Researcher: The target is a polyketide synthase dehydratase domain-containing protein from Xanthomonadales: MDFVVDPSHPSLSGHFPGNPIVPGVVLLERVVAAIEQAHGPLSRMRLPQVKFLQPLLPGEAARIEIDGAAPRWRFRVLRGDALLASGDVVAGDAP

The starting binder is a nanobody: QWQLVESGGGLVQAGGSLRLSCTASGFTVSDLSNGWYRQTAGNEREWVAFILRRGITNYADSVKGRFTISRDNAKNTVYLQMNSLKPEDTAVYYCAAFGTEKGRESWGQGTPVTVSS

Predicted structure:
Amino acid sequence: MDFVVDPSHPSLSGHFPGNPIVPGVVLLERVVAAIEQAHGPLSRMRLPQVKFLQPLLPGEAARIEIDGAAPRWRFRVLRGDALLASGDVVAGDAP
Amino acid sequence: QWQLVESGGGLVQAGGSLRLSCTASGFTVSDLSNGWYRQTAGNEREWVAFILRRGITNYADSVKGRFTISRDNAKNTVYLQMNSLKPEDTAVYYCAAFGTEKGRESWGQGTPVTVSS
């Protein structure tokens, strides 16, 4: 799933002045949306592992890749070949 | 007008606990993603914990297992429970709310926390 955060996005003026960087939570909300788009609504979703490796700047194209199946998935947020963020998603009663 | 007000900061001994509160007015906290950040003098703000709209949480490695973020929707308030505090946790703590689409960004004014050895 591909996306771009518009440079005018309202989260950018305070994150950070003179150095706008897409907030990590904005990326994670997009990840959650992508999983539900692919797999339907999930109960008790958790992100037990999240790593932010490189910043995403406004206007840069990013891609979400999700691997796995219920109850466990792995997500990656990429800019071209660069890994920006990664983690695990767990749903339901799974530990 | 959107506002976030932090409270609960102060001076505490190492090993102690403190609960920070962040109350919103002008918007509903659960409609946005919320986070706690902290900043020491001369450094950039660093992320501490987040809670997504669906209630999904996570923490920076340095605080995992010691800090808990939570939200009370009836009080329109986000909390940060800080246990087993260390001198390294000394900082000004900020709460923030982020719109993921068309919403607004809001930051609190910060609440200082000092952990004495």

Where do they meet?

Modeller: The binder's CDR2 loop covers a target helix bearing Val25, Leu28 and Glu29, while CDR3 and the framework reach the target's His15 and Phe16. Numbering is sequential along each chain, not by an antibody scheme. All structures and outcomes here are computed, not measured.

Researcher: The first trial is S33R/L52V/K102V. Binder Ser33 touches target Val25 and hydrogen-bonds to Glu29, binder Leu52 lies against Val25, Leu28 and Glu29, and binder Lys102 has no stable partner. What happens?

Modeller: By the model, this variant is far less likely to bind, and it has no reliable placement. Arginine may crowd the helix or valine may leave a gap, but the swaps aren't separated.

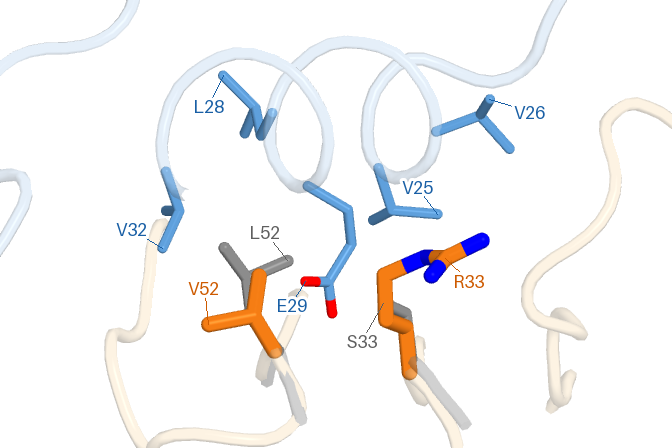
S33R and L52V overlaid on the earlier pose near target Val25, Leu28 and Glu29, with old side chains gray, new ones orange and target residues blue. In every panel, a dashed line is a polar contact in that particular model; only those that persist from model to model count as bonds in the text.

Researcher: What about S33T/R53E/K102H? Besides revisiting two positions, it replaces binder Arg53, which meets target Glu29 through packing, a backbone hydrogen bond and a salt bridge.

Modeller: Predicted binding is again far less likely, with no settled pose. Placing glutamate beside Glu29 plausibly turns attraction into repulsion, though the other swaps may contribute.

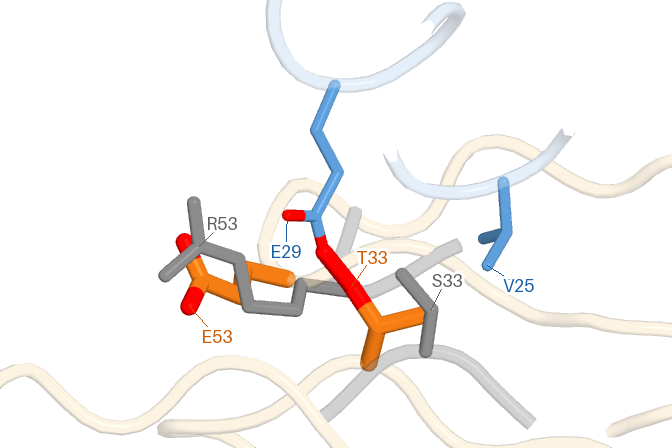
S33T and R53E beside target Val25 and Glu29.

Researcher: And S33Q alone, replacing the serine against target Val25 and Glu29?

Modeller: The model finds it far less likely to bind and cannot place it confidently. Glutamine can hydrogen-bond too, so its length is the probable trouble. The starting design remains the template, our running best.

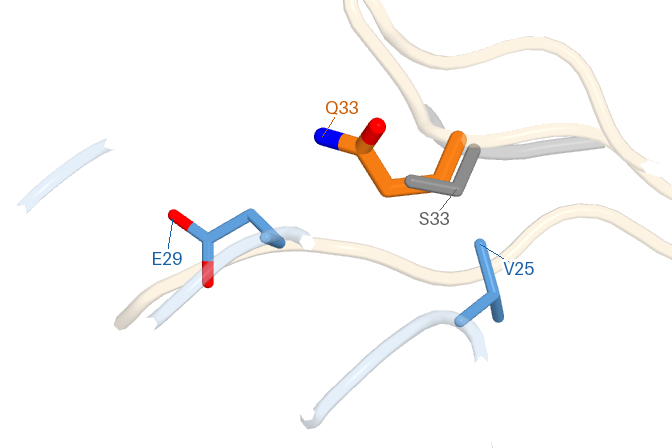
S33Q with target Val25 and Glu29.

Researcher: N58I replaces a binder asparagine that hydrogen-bonds to the backbone of target Leu47. How does it fare?

Modeller: It is more likely to bind, by the model, and becomes the template. Ile58 rests against target Leu28 and Val50, suggesting that covering this hydrophobic patch is worth more than the hydrogen bond.

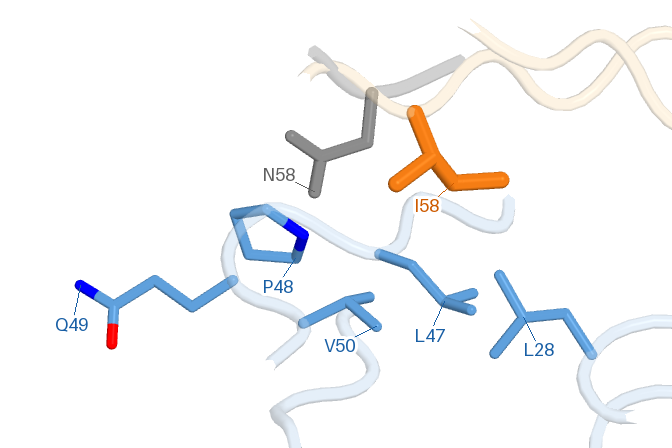
N58I among target Leu28, Leu47 and Val50.

Researcher: In CDR3, Gly103 only grazes target Pro10. What does G103Y do?

Modeller: The predicted chance of binding stays about level, so the template stands. Tyr103 makes a backbone-to-backbone hydrogen bond with target Asp6 and touches target Pro20 and Pro58. Binder Glu105 loses hydrogen bonds to target Ser13 and Gly14, perhaps offsetting that gain.

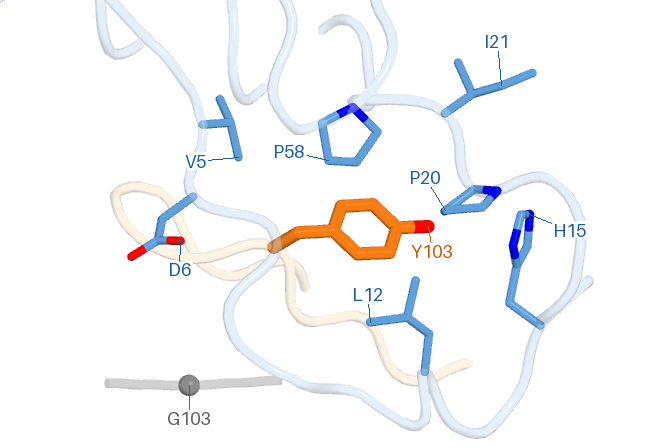
G103Y near target Asp6, Pro20 and Pro58, with the old binder overlaid on the new pose.

Researcher: Binder Phe50 lies across target Gly24, Val25 and Phe52. What comes of F50T?

Modeller: Binding becomes far less likely in the model. Threonine keeps only the Val25 contact, so the aromatic ring probably fills space that a short side chain cannot.

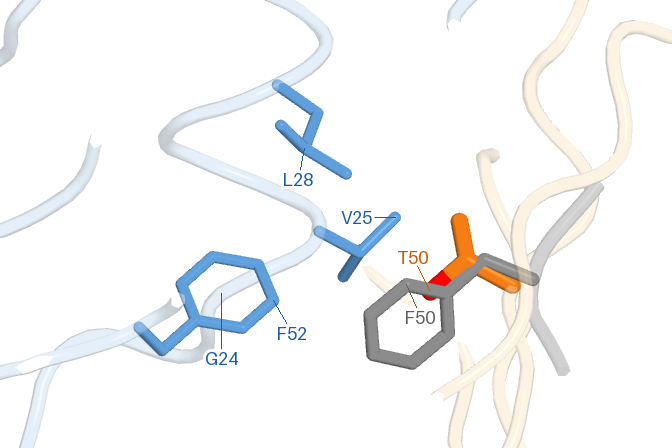
F50T facing target Gly24, Val25 and Phe52.

Researcher: And L52Y, at the binder leucine against target Val25, Leu28 and Glu29?

Modeller: That variant is predicted to be far less likely to bind. No dependable pose emerges, possibly because tyrosine is too bulky so close to the helix.

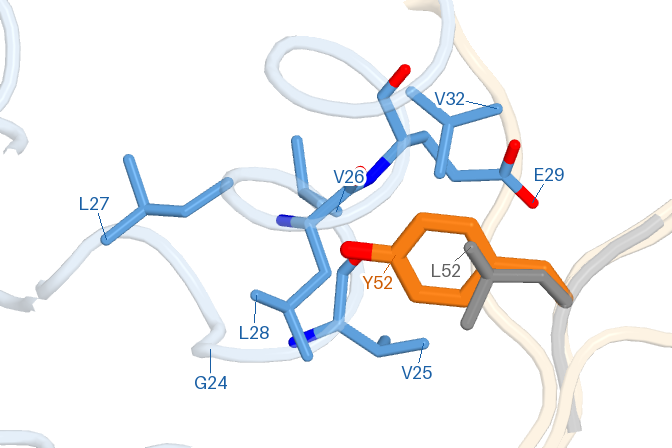
L52Y overlaid on the earlier pose beside target Val25, Leu28 and Glu29.

Researcher: E101D shortens binder Glu101, which has no lasting target contact. Does it matter?

Modeller: By the model, binding is about as likely as before, and the swap isn't kept. Asp101 forms a salt bridge with target Arg30, which may be too exposed to water to add much.

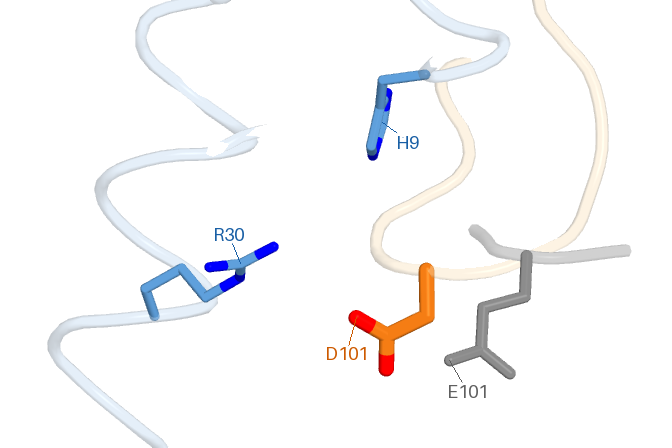
E101D near target His9 and Arg30.

Researcher: S33A removes the hydroxyl that binder Ser33, next to target Val25, offers to Glu29. What follows?

Modeller: The modelled likelihood of binding hardly moves, and the template keeps serine. Alanine touches both Val25 and Glu29, suggesting that compactness matters more here than the hydrogen bond.

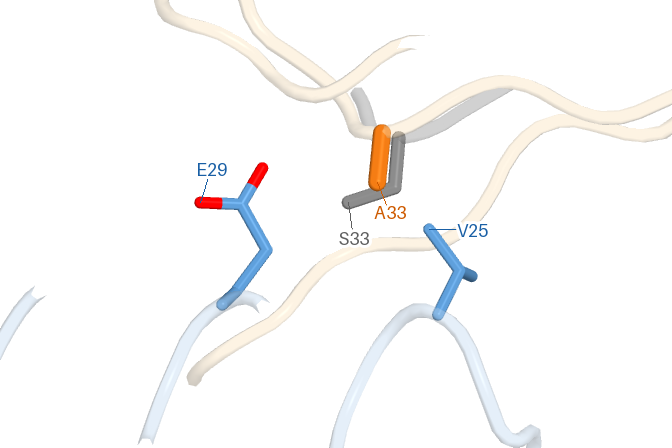
S33A against target Val25 and Glu29.

Researcher: How about F98H/T100V/G103Y? Binder Phe98 touches target Ser11, His15, Pro23 and Val25, binder Thr100 has no steady partner in this template, and Gly103 skims target Pro10.

Modeller: Together they make the design more likely to bind, by the model, giving a new template. The pose shifts: His98 keeps target Pro23 and Val25, Val100 touches target Glu29 and makes a backbone hydrogen bond to Arg30, and Tyr103 meets target Asp6, Pro20 and Pro58. G103Y alone was neutral, so the gain presumably needs one or both of the others.

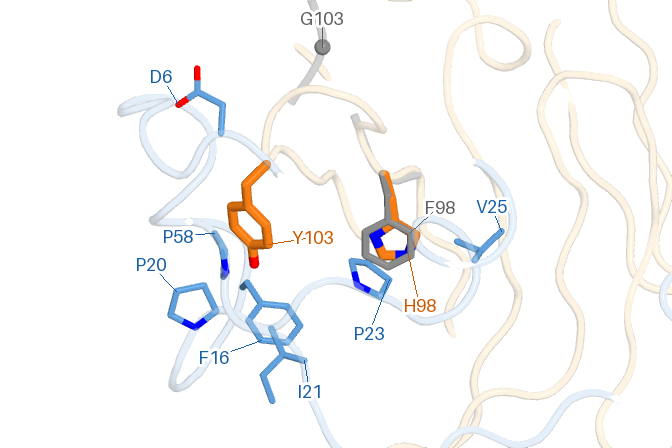
G103Y and F98H near target Asp6, Pro20, Pro23 and Val25, with the old binder overlaid on the new pose.

Researcher: I58L/H98F/Y103G reverts the histidine and tyrosine making those contacts, and changes binder Ile58, which sits on target Leu28 and Val50. What is the result?

Modeller: The model rates it less likely to bind, so the template holds. Leu58 keeps the same partners and Phe98 adds target Val26, but Gly103 only brushes the target, and the binder's backbone bonds to target Asp6 disappear. That loss could be responsible, as could leucine's different shape.

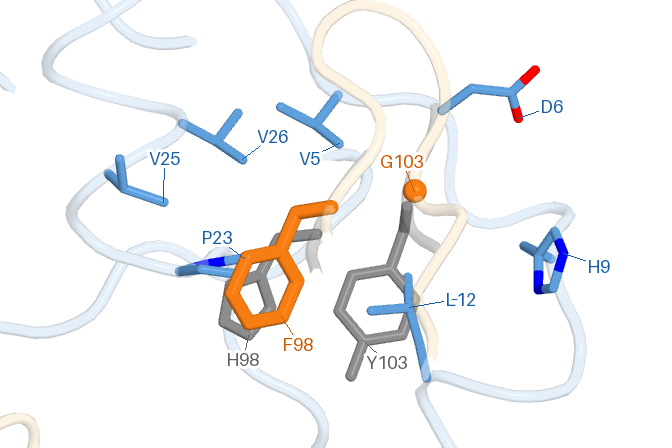
Y103G and H98F with target Asp6, Pro23, Val25 and Val26.

Researcher: Next is L52M/I56D/E105S. Binder Leu52 now touches target Val25, Leu28, Glu29 and Val32, binder Ile56 touches target Val32 and Met45, and binder Glu105 touches target Phe16. How does it compare?

Modeller: It comes out far less likely to bind in the prediction. In a shifted pose, Met52 loses Val25, Asp56 lies against target Met45 and Leu47, and Ser105 reaches target Pro10 and Ser13. A charge on that hydrophobic surface is a plausible cost, though it isn't isolated.

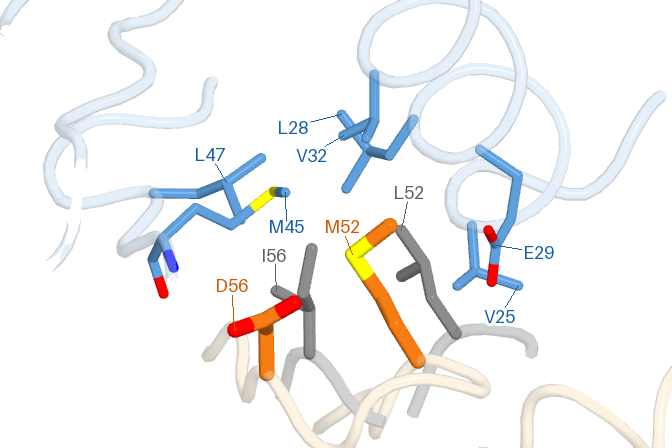
L52M and I56D beside target Val25, Val32, Met45 and Leu47.

Researcher: And S33W/I56T/I58W? On the target, the serine meets Val25 and Glu29, the first isoleucine Val32 and Met45, and the second Leu28 and Val50.

Modeller: The computed chance of binding is far lower, and no trustworthy pose appears. Two tryptophans may overfill the interface, but no single swap can be blamed.

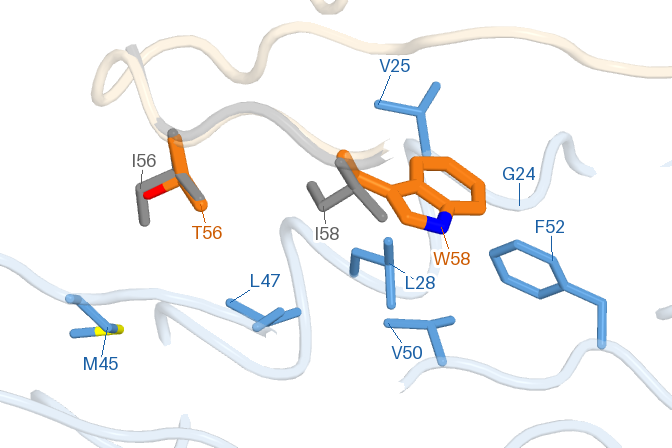
I58W and I56T overlaid on the earlier pose near target Leu28, Met45, Leu47 and Val50.

Researcher: Binder Arg54 has a salt bridge to target Glu36 and a hydrogen bond to the backbone of target Leu42. What does R54K change?

Modeller: It is about equally likely to bind, by the model, leaving the template as it is. Lysine keeps only the salt bridge, so the positive charge seems sufficient.

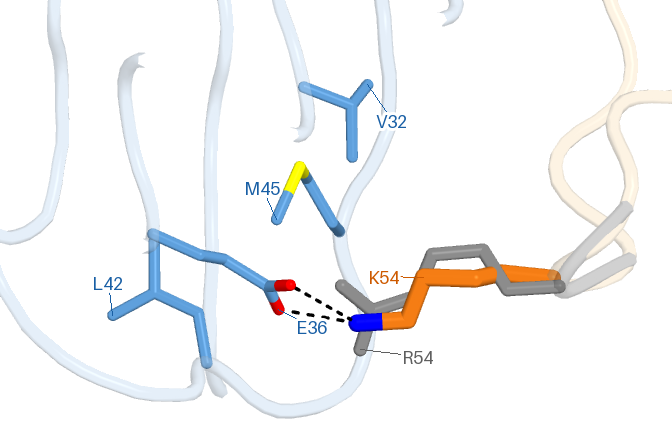
R54K near target Glu36 and Leu42.

Researcher: R54K/R104Y/E105D also replaces binder Arg104, which grazes target His9, and binder Glu105, which rests on target Phe16. Any difference?

Modeller: The model sees essentially no change in the likelihood of binding, and the template stays. Lys54 pairs with target Glu36, Tyr104 touches target Leu12, and Asp105 just skims target Pro23. These CDR3 positions may be tolerant, or their effects may cancel.

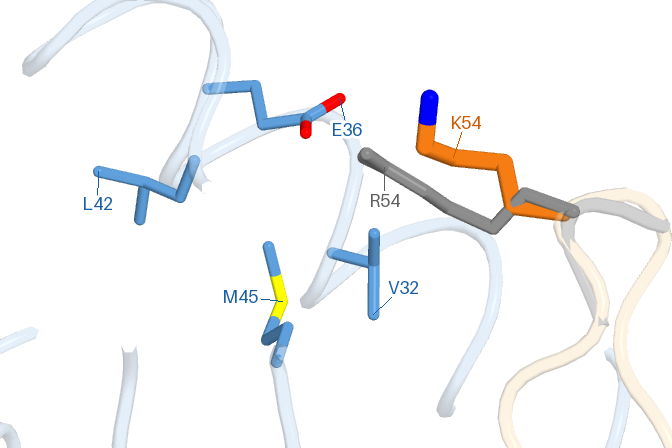
R54K with target Val32, Glu36, Leu42 and Met45.

Researcher: What about S33P/R54K/I58V? The target partners are Val25 and Glu29 for Ser33, Glu36 and Leu42 for Arg54, and Leu28 and Val50 for Ile58.

Modeller: This design is predicted to be more likely to bind and becomes the template. The pose shifts, with Pro33 against target Val25 and Glu29, Lys54 paired with Glu36, and Val58 adding target Leu47. Binder Tyr37 and Arg45 gain contacts with target His15 and Phe16, respectively. Since R54K alone was neutral, proline's rigidity or valine's smaller size may help the binder settle.

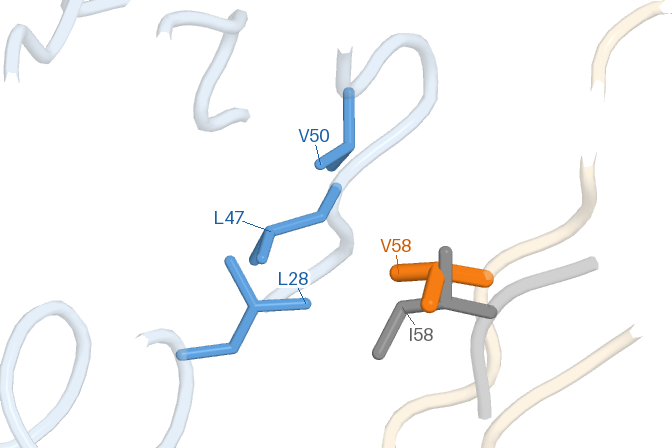
I58V among target Leu28, Leu47 and Val50.

Researcher: Which design is best overall?

Modeller: That last template, which by the model is far more likely to bind than the start. It carries S33P/R54K/N58V/F98H/T100V/G103Y: QWQLVESGGGLVQAGGSLRLSCTASGFTVSDLPNGWYRQTAGNEREWVAFILRKGITVYADSVKGRFTISRDNAKNTVYLQMNSLKPEDTAVYYCAAHGVEKYRESWGQGTPVTVSS

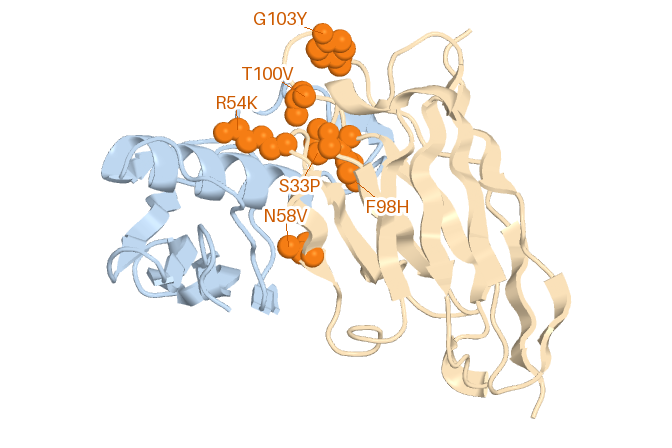
The whole final complex, with the target pale blue, the binder pale orange and side chains that differ from the start as orange spheres.

Researcher: So what does this target want from a binder?

Modeller: The predictions favor a closely fitted hydrophobic CDR2. Binder Phe50, Leu52, Ile56 and a valine or isoleucine at 58 cover the target surface formed by Val25, Leu28, Val32, Met45, Leu47, Val50 and Phe52. Alongside, they favor positive charges, with binder Arg53 facing target Glu29 and lysine or arginine at 54 facing target Glu36. Binder position 33 suits a compact residue: serine, alanine or proline.

In CDR3, His98 covers target His15, Pro23 and Val25, but it is favored only as part of a set with Val100 and Tyr103, neither of which holds a steady contact in the final pose.

The predictions argue against long or bulky side chains at binder position 33, tyrosine at 52, and trading the ring at 50 for a small polar group. Less certainly, because those swaps came in groups, they also discourage acids at 53 or 56 and tryptophan at 58.